# Reading a nanobody interface with SpoVG

The starting design is a nanobody against the putative septation protein SpoVG.

Target sequence: MDITDIRIKKVESKNSGSKLLAYVAVTFDNCLVLHNIRVIKGQKGVFIAMPNRRTRVGEYKDIVHPISQDFRKTLQTSIFKEYVRENPADLELELDF

Starting nanobody: QVQLQESGGGLVQPGGSLRLSCAASGSISSDTFLGWYRQDPGKGRELVALIISEEYIYYAGSVKGRFTISRDNAKNTVYLEMSSLKPEDTAVYYCNALVISPNGLVTSFWGQGTQVTVSS

Predicted complex (target, then binder):
Amino acid sequence: MDITDIRIKKVESKNSGSKLLAYVAVTFDNCLVLHNIRVIKGQKGVFIAMPNRRTRVGEYKDIVHPISQDFRKTLQTSIFKEYVRENPADLELELDF
Amino acid sequence: QVQLQESGGGLVQPGGSLRLSCAASGSISSDTFLGWYRQDPGKGRELVALIISEEYIYYAGSVKGRFTISRDNAKNTVYLEMSSLKPEDTAVYYCNALVISPNGLVTSFWGQGTQVTVSS
Repeated sequence: MDITDIRIKKVESKNSGSKLLAYVAVTFDNCLVLHNIRVIKGQKGVFIAMPNRRTRVGEYKDIVHPISQDFRKTLQTSIFKEYVRENPADLELELDF
Repeated sequence: QVQLQESGGGLVQPGGSLRLSCAASGSISSDTFLGWYRQDPGKGRELVALIISEEYIYYAGSVKGRFTISRDNAKNTVYLEMSSLKPEDTAVYYCNALVISPNGLVTSFWGQGTQVTVSS
């Protein structure tokens, strides 16, 4: 299963702390698009979050996620690589710990 | 987890050259993003060059064409070849590593910095 396109939509925010940096759409094998992947700055660093929904008991559950560790790493690395390629200046701001 | 040690800084005349080295150790892989930042006193750090895998290299506009970043994975070392140096290149240069964990967390590690001074 090959990643064939990644589209980043950056979100501008003035708030510090945990915040949403971007929405991501990933196309697989030129035939399937996964929307609403998010790039999030958390307190421990930047994180790639899969699309989720809120359950009846208030928990958040992923509706799509990688099931192999190798593919999870490939997906997350590919998304972050594309984010950095399009937004290199964000490395100066978002990674200042 | 990750330790970075810079070397190669110093005093040089305008137009001169320097090579910075950064030896990395600890939890590092070929997927680790390695880069060089620089900082003047009282200012934020500027991204100078970034190498992500063998296929992606970024340079700041102010150094493009004069600086070359490279990586030796066998030695876990990143280099910055600096040529045609100008007084405005004077700064402390920091090595940086971005490590992506299996759970997707990106963590940043910094070296202690090496001074580069370009003066006539």

Numbering runs sequentially along each chain, without an antibody scheme. All structures and binding changes here are computed, and none has been checked by experiment.

The nanobody's CDR1 and CDR2 lie against the target's helical residues Phe80, Lys81, Val84 and Arg85, while its framework covers Pro88, Leu91 and Glu92. CDR3 touches target Phe80 and pairs backbone to backbone with strand residue Val46.

Each variant is built on, and compared with, the best design so far. Substituted residues are always the binder's, and their contact partners are the target's.

## 1. Ile52Pro/Tyr56Arg/Leu98Ser

Q: In CDR2, Ile52 touches Lys81 and Val84, and Tyr56 touches Arg85. In CDR3, Leu98 meets Phe80. What does replacing them do?

A: It is expected to hurt badly, and no reliable pose emerges. Arginine may repel target Arg85, while serine offers Phe80 little nonpolar surface.

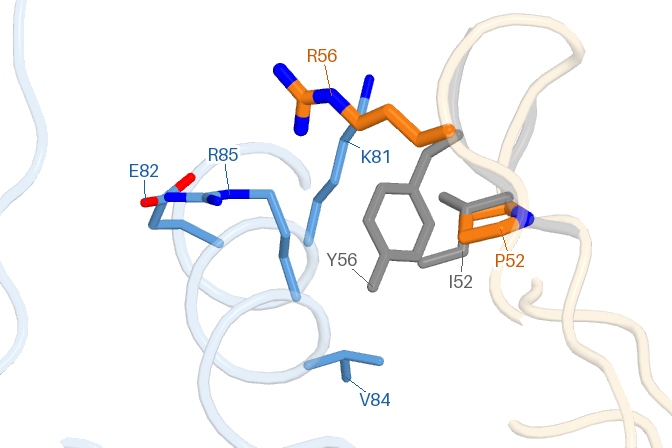
Tyr56Arg/Ile52Pro overlaid on the earlier pose near target Lys81, Val84 and Arg85, with old side chains gray, new ones orange and target residues blue. Dashes in these pictures mark polar contacts in a single prediction; a bond that most other predictions lack is treated as absent in the text.

## 2. Ile52Val/Tyr56Phe

Q: What about removing one carbon from Ile52, beside Lys81 and Val84, and the hydroxyl from Tyr56, beside Arg85?

A: This is predicted to improve binding, and both substitutions are kept. Val52 touches only Lys81, but Phe56 spans Lys81, Val84 and Arg85. The smaller neighbor may let the ring settle against their nonpolar portions.

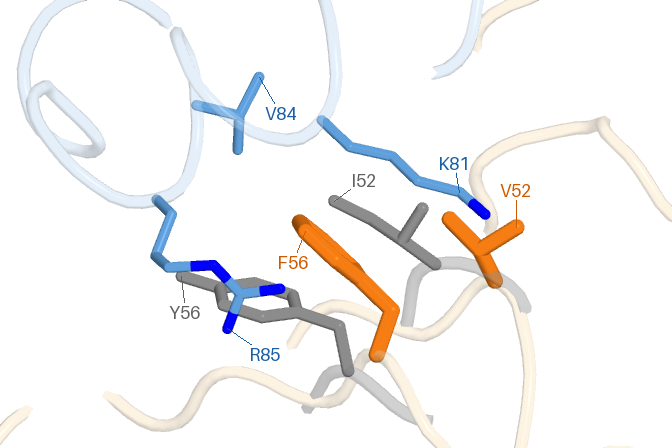
Tyr56Phe/Ile52Val with target Lys81, Val84 and Arg85.

## 3. Ile100Phe/Thr107Leu

Q: In CDR3, Ile100 rests on Gln76 and Phe80, while Thr107 has no stable partner. What does extra bulk do?

A: The variant is expected to be a weaker binder. Phe100 adds Thr77, and Leu107 grazes Lys44 and Gly45. Despite gains elsewhere, binder Leu98 loses Phe80 and binder Leu47 loses its hydrogen bond to Glu92, so a shifted fit may be responsible.

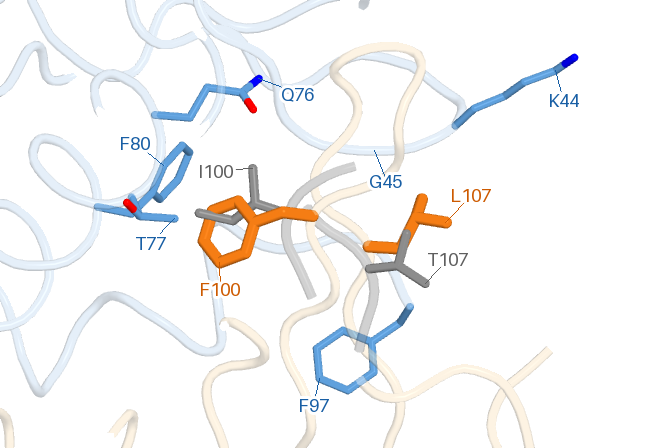
Ile100Phe/Thr107Leu with target Lys44, Gly45, Gln76, Thr77 and Phe80.

## 4. Asp31Trp/Phe56Leu/Tyr58Trp/Ile100Leu

Q: CDR1's Asp31 forms a salt bridge with Lys73. Phe56 covers Lys81, Val84 and Arg85, Tyr58 meets Pro88, and Ile100 meets Gln76 and Phe80. How does this combination fare?

A: It is predicted to impair binding severely, leaving the placement uncertain. Losing both the charge pair and the ring at 56 could explain it.

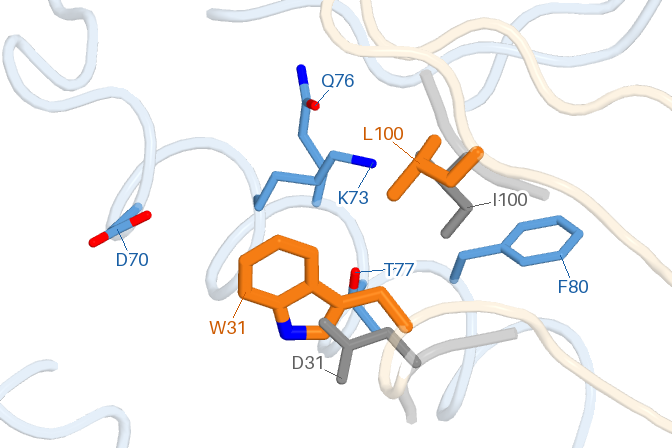
Ile100Leu/Asp31Trp with target Lys73, Gln76 and Phe80.

## 5. Glu55Asp/Phe56Leu/Pro102Ala/Leu105Val

Q: Glu55 brushes Arg85, against which Phe56 lies. In CDR3, Pro102's backbone hydrogen-bonds to Gln76, and Leu105 covers Lys44 and Gly45. What if each shrinks?

A: A much weaker binder is expected, with no dependable pose. Shorter side chains may leave gaps at both the helix and the loop.

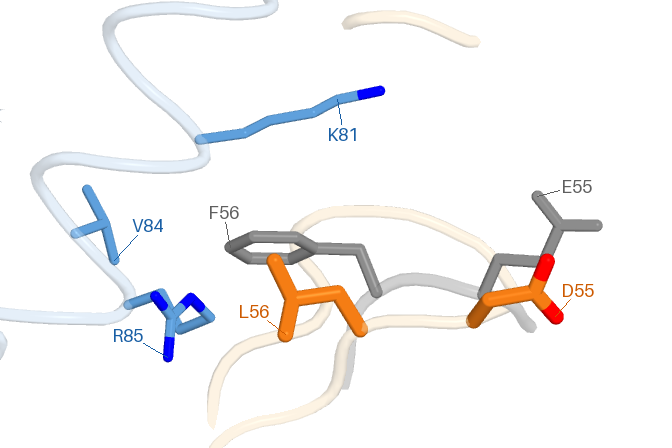
Phe56Leu/Glu55Asp with target Lys81, Val84 and Arg85.

## 6. Asp31Glu/Leu98Gly/Leu105Ile

Q: Asp31 pairs with Lys73, Leu98 touches Phe80 and Phe97, and Leu105 lies on Lys44 and Gly45. What follows from these substitutions?

A: They are expected to hurt greatly, and the complex is poorly defined. Glutamate keeps the charge, but glycine probably leaves a hollow beside the target's aromatic rings.

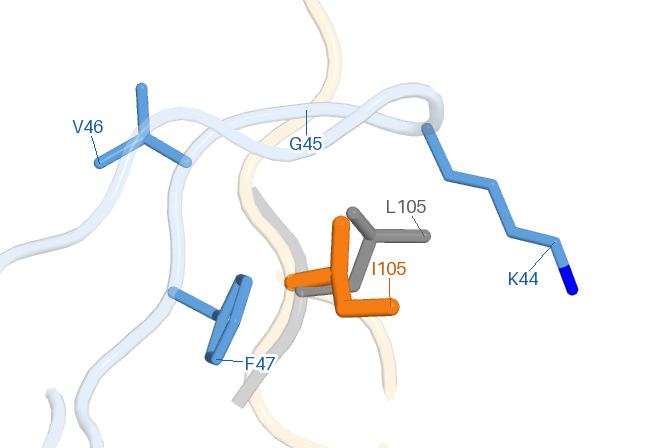
Leu105Ile with target Lys44 through Phe47.

## 7. Leu98Val/Thr107Ser/Ser108Tyr

Q: Leu98 and Ser108 both touch Phe97, with Leu98 also on Phe80, and Thr107 lacks a steady contact. What does redistributing CDR3's bulk do?

A: The change is predicted to impair binding sharply. Tyr108 finds Leu91 and Leu95, Val98 keeps only Phe80, and Ser107 stays unengaged. Binder Asp31 switches from Lys73 to Lys81. The tyrosine's contacts may not make up for releasing target Phe97.

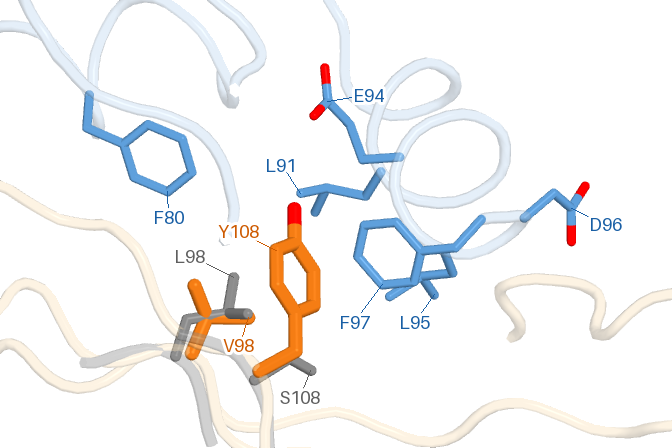
Ser108Tyr/Leu98Val with target Phe80, Leu91, Leu95 and Phe97.

## 8. Asp31Ser/Leu50Ile/Phe56Glu/Leu105Ile

Q: Asp31 bridges to Lys73, CDR2's Leu50 skims Val84 and Leu91, Phe56 spans Lys81 to Arg85, and Leu105 covers Lys44 and Gly45. How does a relocated negative charge fare in this set?

A: The set is expected to hurt badly and yields no trustworthy pose. Glutamate could pair with the basic residues, but probably cannot replace a ring's packing.

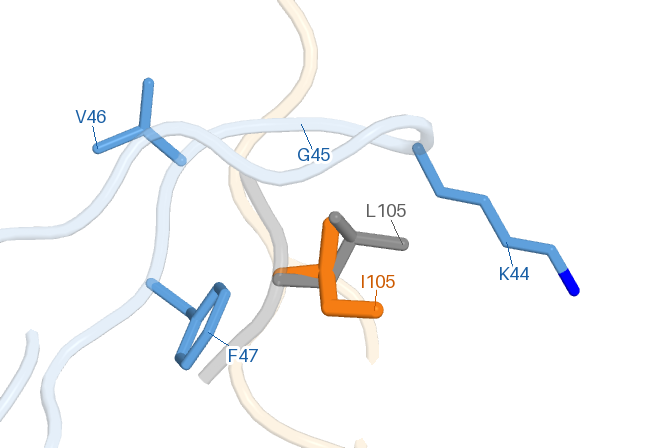
Leu105Ile beside target Lys44, Gly45, Val46 and Phe47.

## 9. Phe33Leu/Leu98Ser/Gly104Leu/Leu105Ile

Q: CDR1's Phe33 and CDR3's Leu98 share Phe80. Gly104 bonds to Ile48's backbone, and Leu105 sits on Lys44 and Gly45. What happens when all four change?

A: This is expected to be a far weaker binder, without a settled pose. Serine again removes nonpolar surface, and a side chain at 104 may strain the loop.

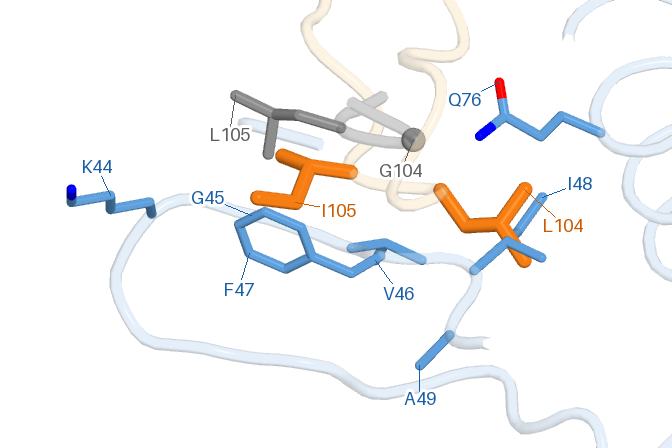
Gly104Leu/Leu105Ile overlaid on the earlier pose, with target Lys44 through Ala49.

## 10. Phe33Ile/Pro102Leu/Thr107Leu

Q: Phe33 contacts Phe80 and Lys81, Pro102's backbone bonds to Gln76, and Thr107 has no regular partner. What do aliphatic replacements bring?

A: A stronger binder is expected, and all three carry forward. Ile33 keeps both contacts, Leu102 meets Gln69, and Leu107 remains unengaged. The binder's framework trades target Leu91 for Leu95 and Phe97. Leu107 also appeared in variant 3, so the gain may owe more to position 33 or 102.

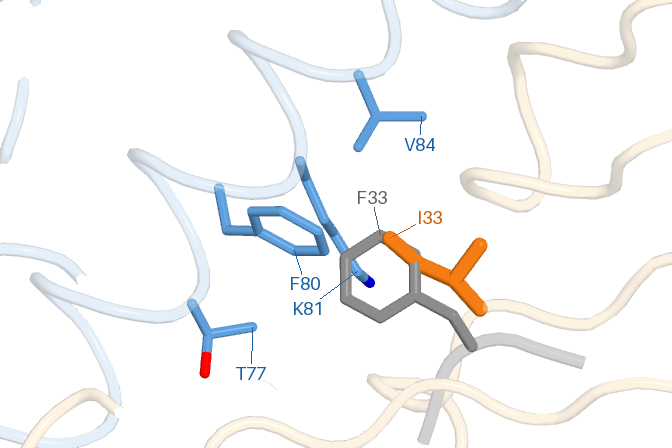
Phe33Ile with target Thr77, Phe80, Lys81 and Val84.

## 11. Ile33Met/Val52Gln/Phe56Lys/Tyr58Lys

Q: Ile33 touches Phe80 and Lys81, Val52 touches Lys81, Phe56 meets Arg85, and Tyr58 meets Pro88. How do flexible, mostly polar side chains compare?

A: They are predicted to impair binding heavily, and no clear pose forms. The lysines probably sacrifice ring packing while bringing positive charge to an already basic helix.

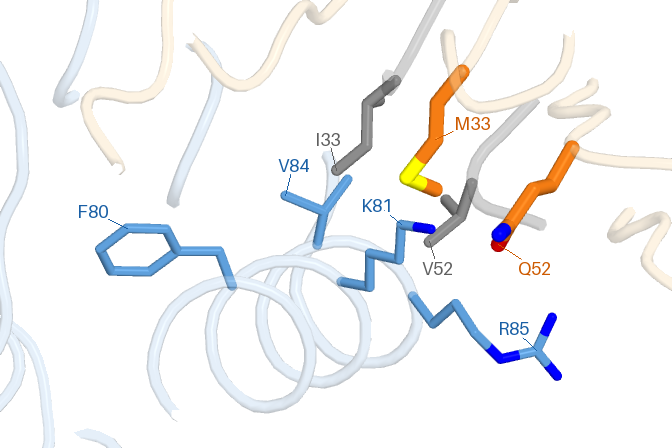
Ile33Met/Val52Gln with target Phe80, Lys81, Val84 and Arg85.

## 12. Leu98Phe/Ile100Phe/Asn103Ser/Val106Ile

Q: Leu98 now contacts Phe80, Leu91 and Leu95, and Ile100 contacts Gln76 and Phe80. Asn103 grazes Ile48 and Gln76, while Val106 touches Phe80 and pairs with Val46. What does this reshaped CDR3 do?

A: It is expected to help, and becomes the best design so far. Phe98 adds Phe97, Phe100 adds Thr77, and Ile106 adds Gln76 while keeping its backbone bond. Ser103 has no lasting contact. Fuller packing around target Phe80 and Phe97 is a plausible reason. Phe100 also appeared in variant 3, so its value may depend on its neighbors.

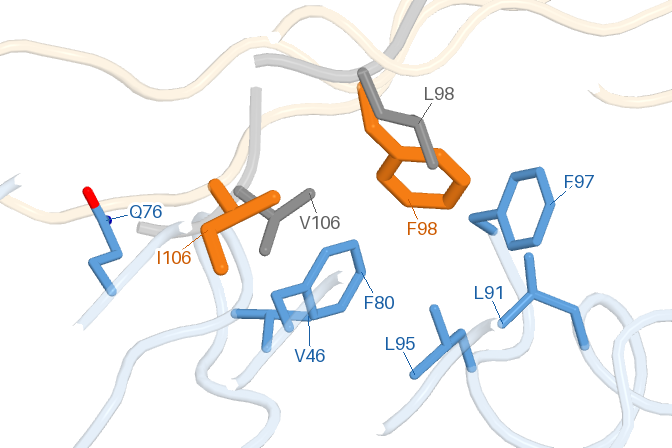
Leu98Phe/Val106Ile with target Val46, Gln76, Phe80, Leu91, Leu95 and Phe97.

## 13. Gly104Leu/Leu105Gly/Ile106Lys/Leu107Arg

Q: Gly104's backbone bonds to Gln76, Leu105 covers Gly45 and Phe47, Ile106 lies between Val46 and Phe80, and Leu107 brushes Lys44. What if this whole stretch changes?

A: A large loss of binding is predicted, with no credible pose. Lysine likely puts charge into a nonpolar site, and glycine at 105 gives up side-chain packing.

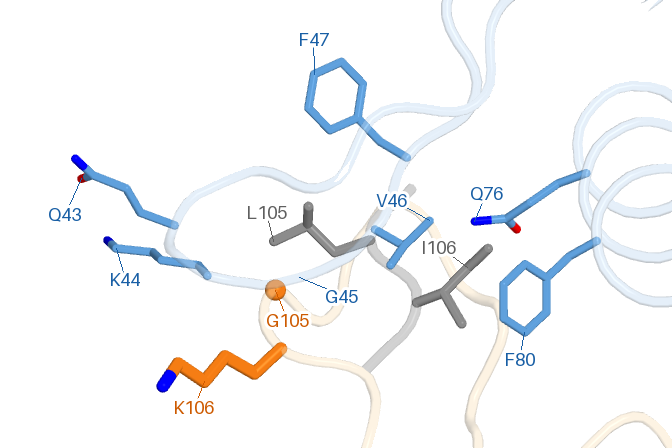
Ile106Lys/Leu105Gly overlaid on the earlier pose, with target Gly45, Val46, Phe47 and Phe80.

## 14. Asp31Trp/Asn96Val/Gly104Asn

Q: Asp31 now pairs with Lys81, CDR3's Asn96 touches Phe97, and Gly104 bonds to Gln76. What do these replacements do?

A: They are expected to hurt considerably, and the pose is unresolved. Tryptophan cannot form the salt bridge, and position 104 may have little room for a side chain.

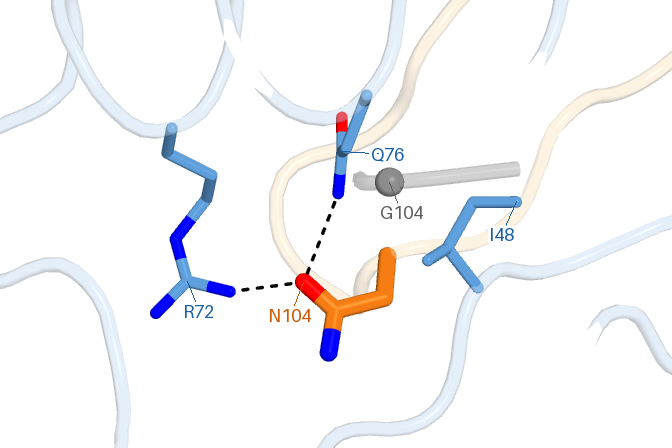
Gly104Asn with target Ile48, Arg72 and Gln76.

## 15. Tyr58Met/Phe98Val/Ile106Tyr

Q: Tyr58 rests on Pro88, Phe98 reaches Phe80, Leu91, Leu95 and Phe97, and Ile106 meets Val46, Gln76 and Phe80. What comes of moving the rings?

A: The variant is expected to be a much weaker binder and lacks a convincing pose. Valine probably underfills one site while tyrosine crowds another.

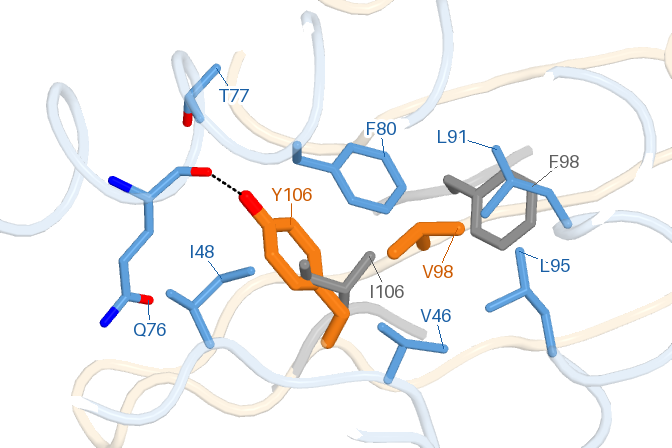
Ile106Tyr/Phe98Val with target Val46, Phe80, Leu91 and Leu95.

## 16. Ser53Tyr/Leu105Ile/Ile106Thr

Q: CDR2's Ser53 skims Lys81 and Arg85, Leu105 covers Gly45 and Phe47, and Ile106 contacts Val46, Gln76 and Phe80. How does this trio fare?

A: It is predicted to impair binding greatly, with no firm placement. Threonine may be too polar beside target Phe80, and isoleucine's branching may fit poorly at 105.

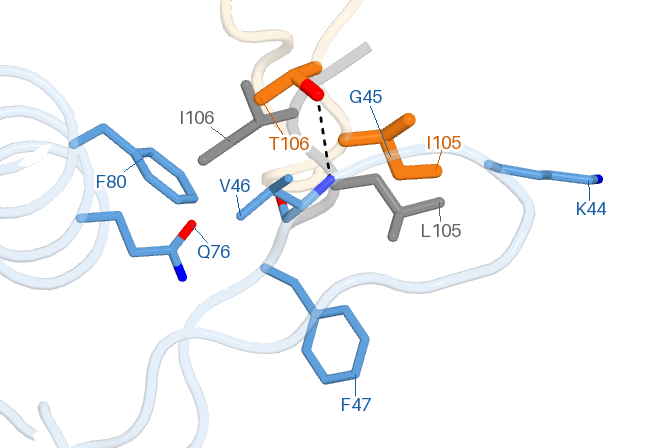
Ile106Thr/Leu105Ile with target Gly45, Val46, Phe47 and Phe80.

## What SpoVG wants from a binder

Variant 12 is the best overall and is expected to be a far stronger binder than the start. It carries Phe33Ile/Ile52Val/Tyr56Phe/Leu98Phe/Ile100Phe/Pro102Leu/Asn103Ser/Val106Ile/Thr107Leu.

Final nanobody: QVQLQESGGGLVQPGGSLRLSCAASGSISSDTILGWYRQDPGKGRELVALIVSEEFIYYAGSVKGRFTISRDNAKNTVYLEMSSLKPEDTAVYYCNAFVFSLSGLILSFWGQGTQVTVSS

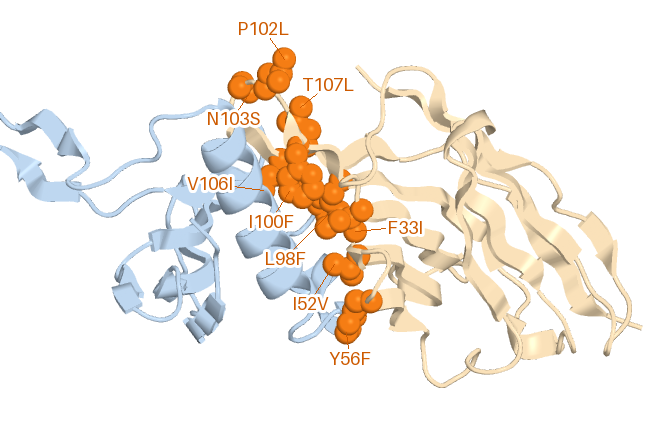
The final complex, with the target pale blue, the binder pale orange and substituted side chains as orange spheres.

The predictions favor nonpolar packing around target Phe80, supplied by binder Ile33, Phe98, Phe100 and Ile106, with Phe98 also reaching Leu91, Leu95 and Phe97. They favor aromatic rings at binder positions 56 and 58 against target Arg85 and Pro88, and Asp31 beside a target lysine. Along the target's strand, they favor keeping binder Gly104, Leu105 and the backbone bond from 106 to Val46.

They disfavor small residues at binder position 98, nonaromatic ones at 56, and polar or oversized ones at 106. Because substitutions always came in groups, each preference is an inference from combinations.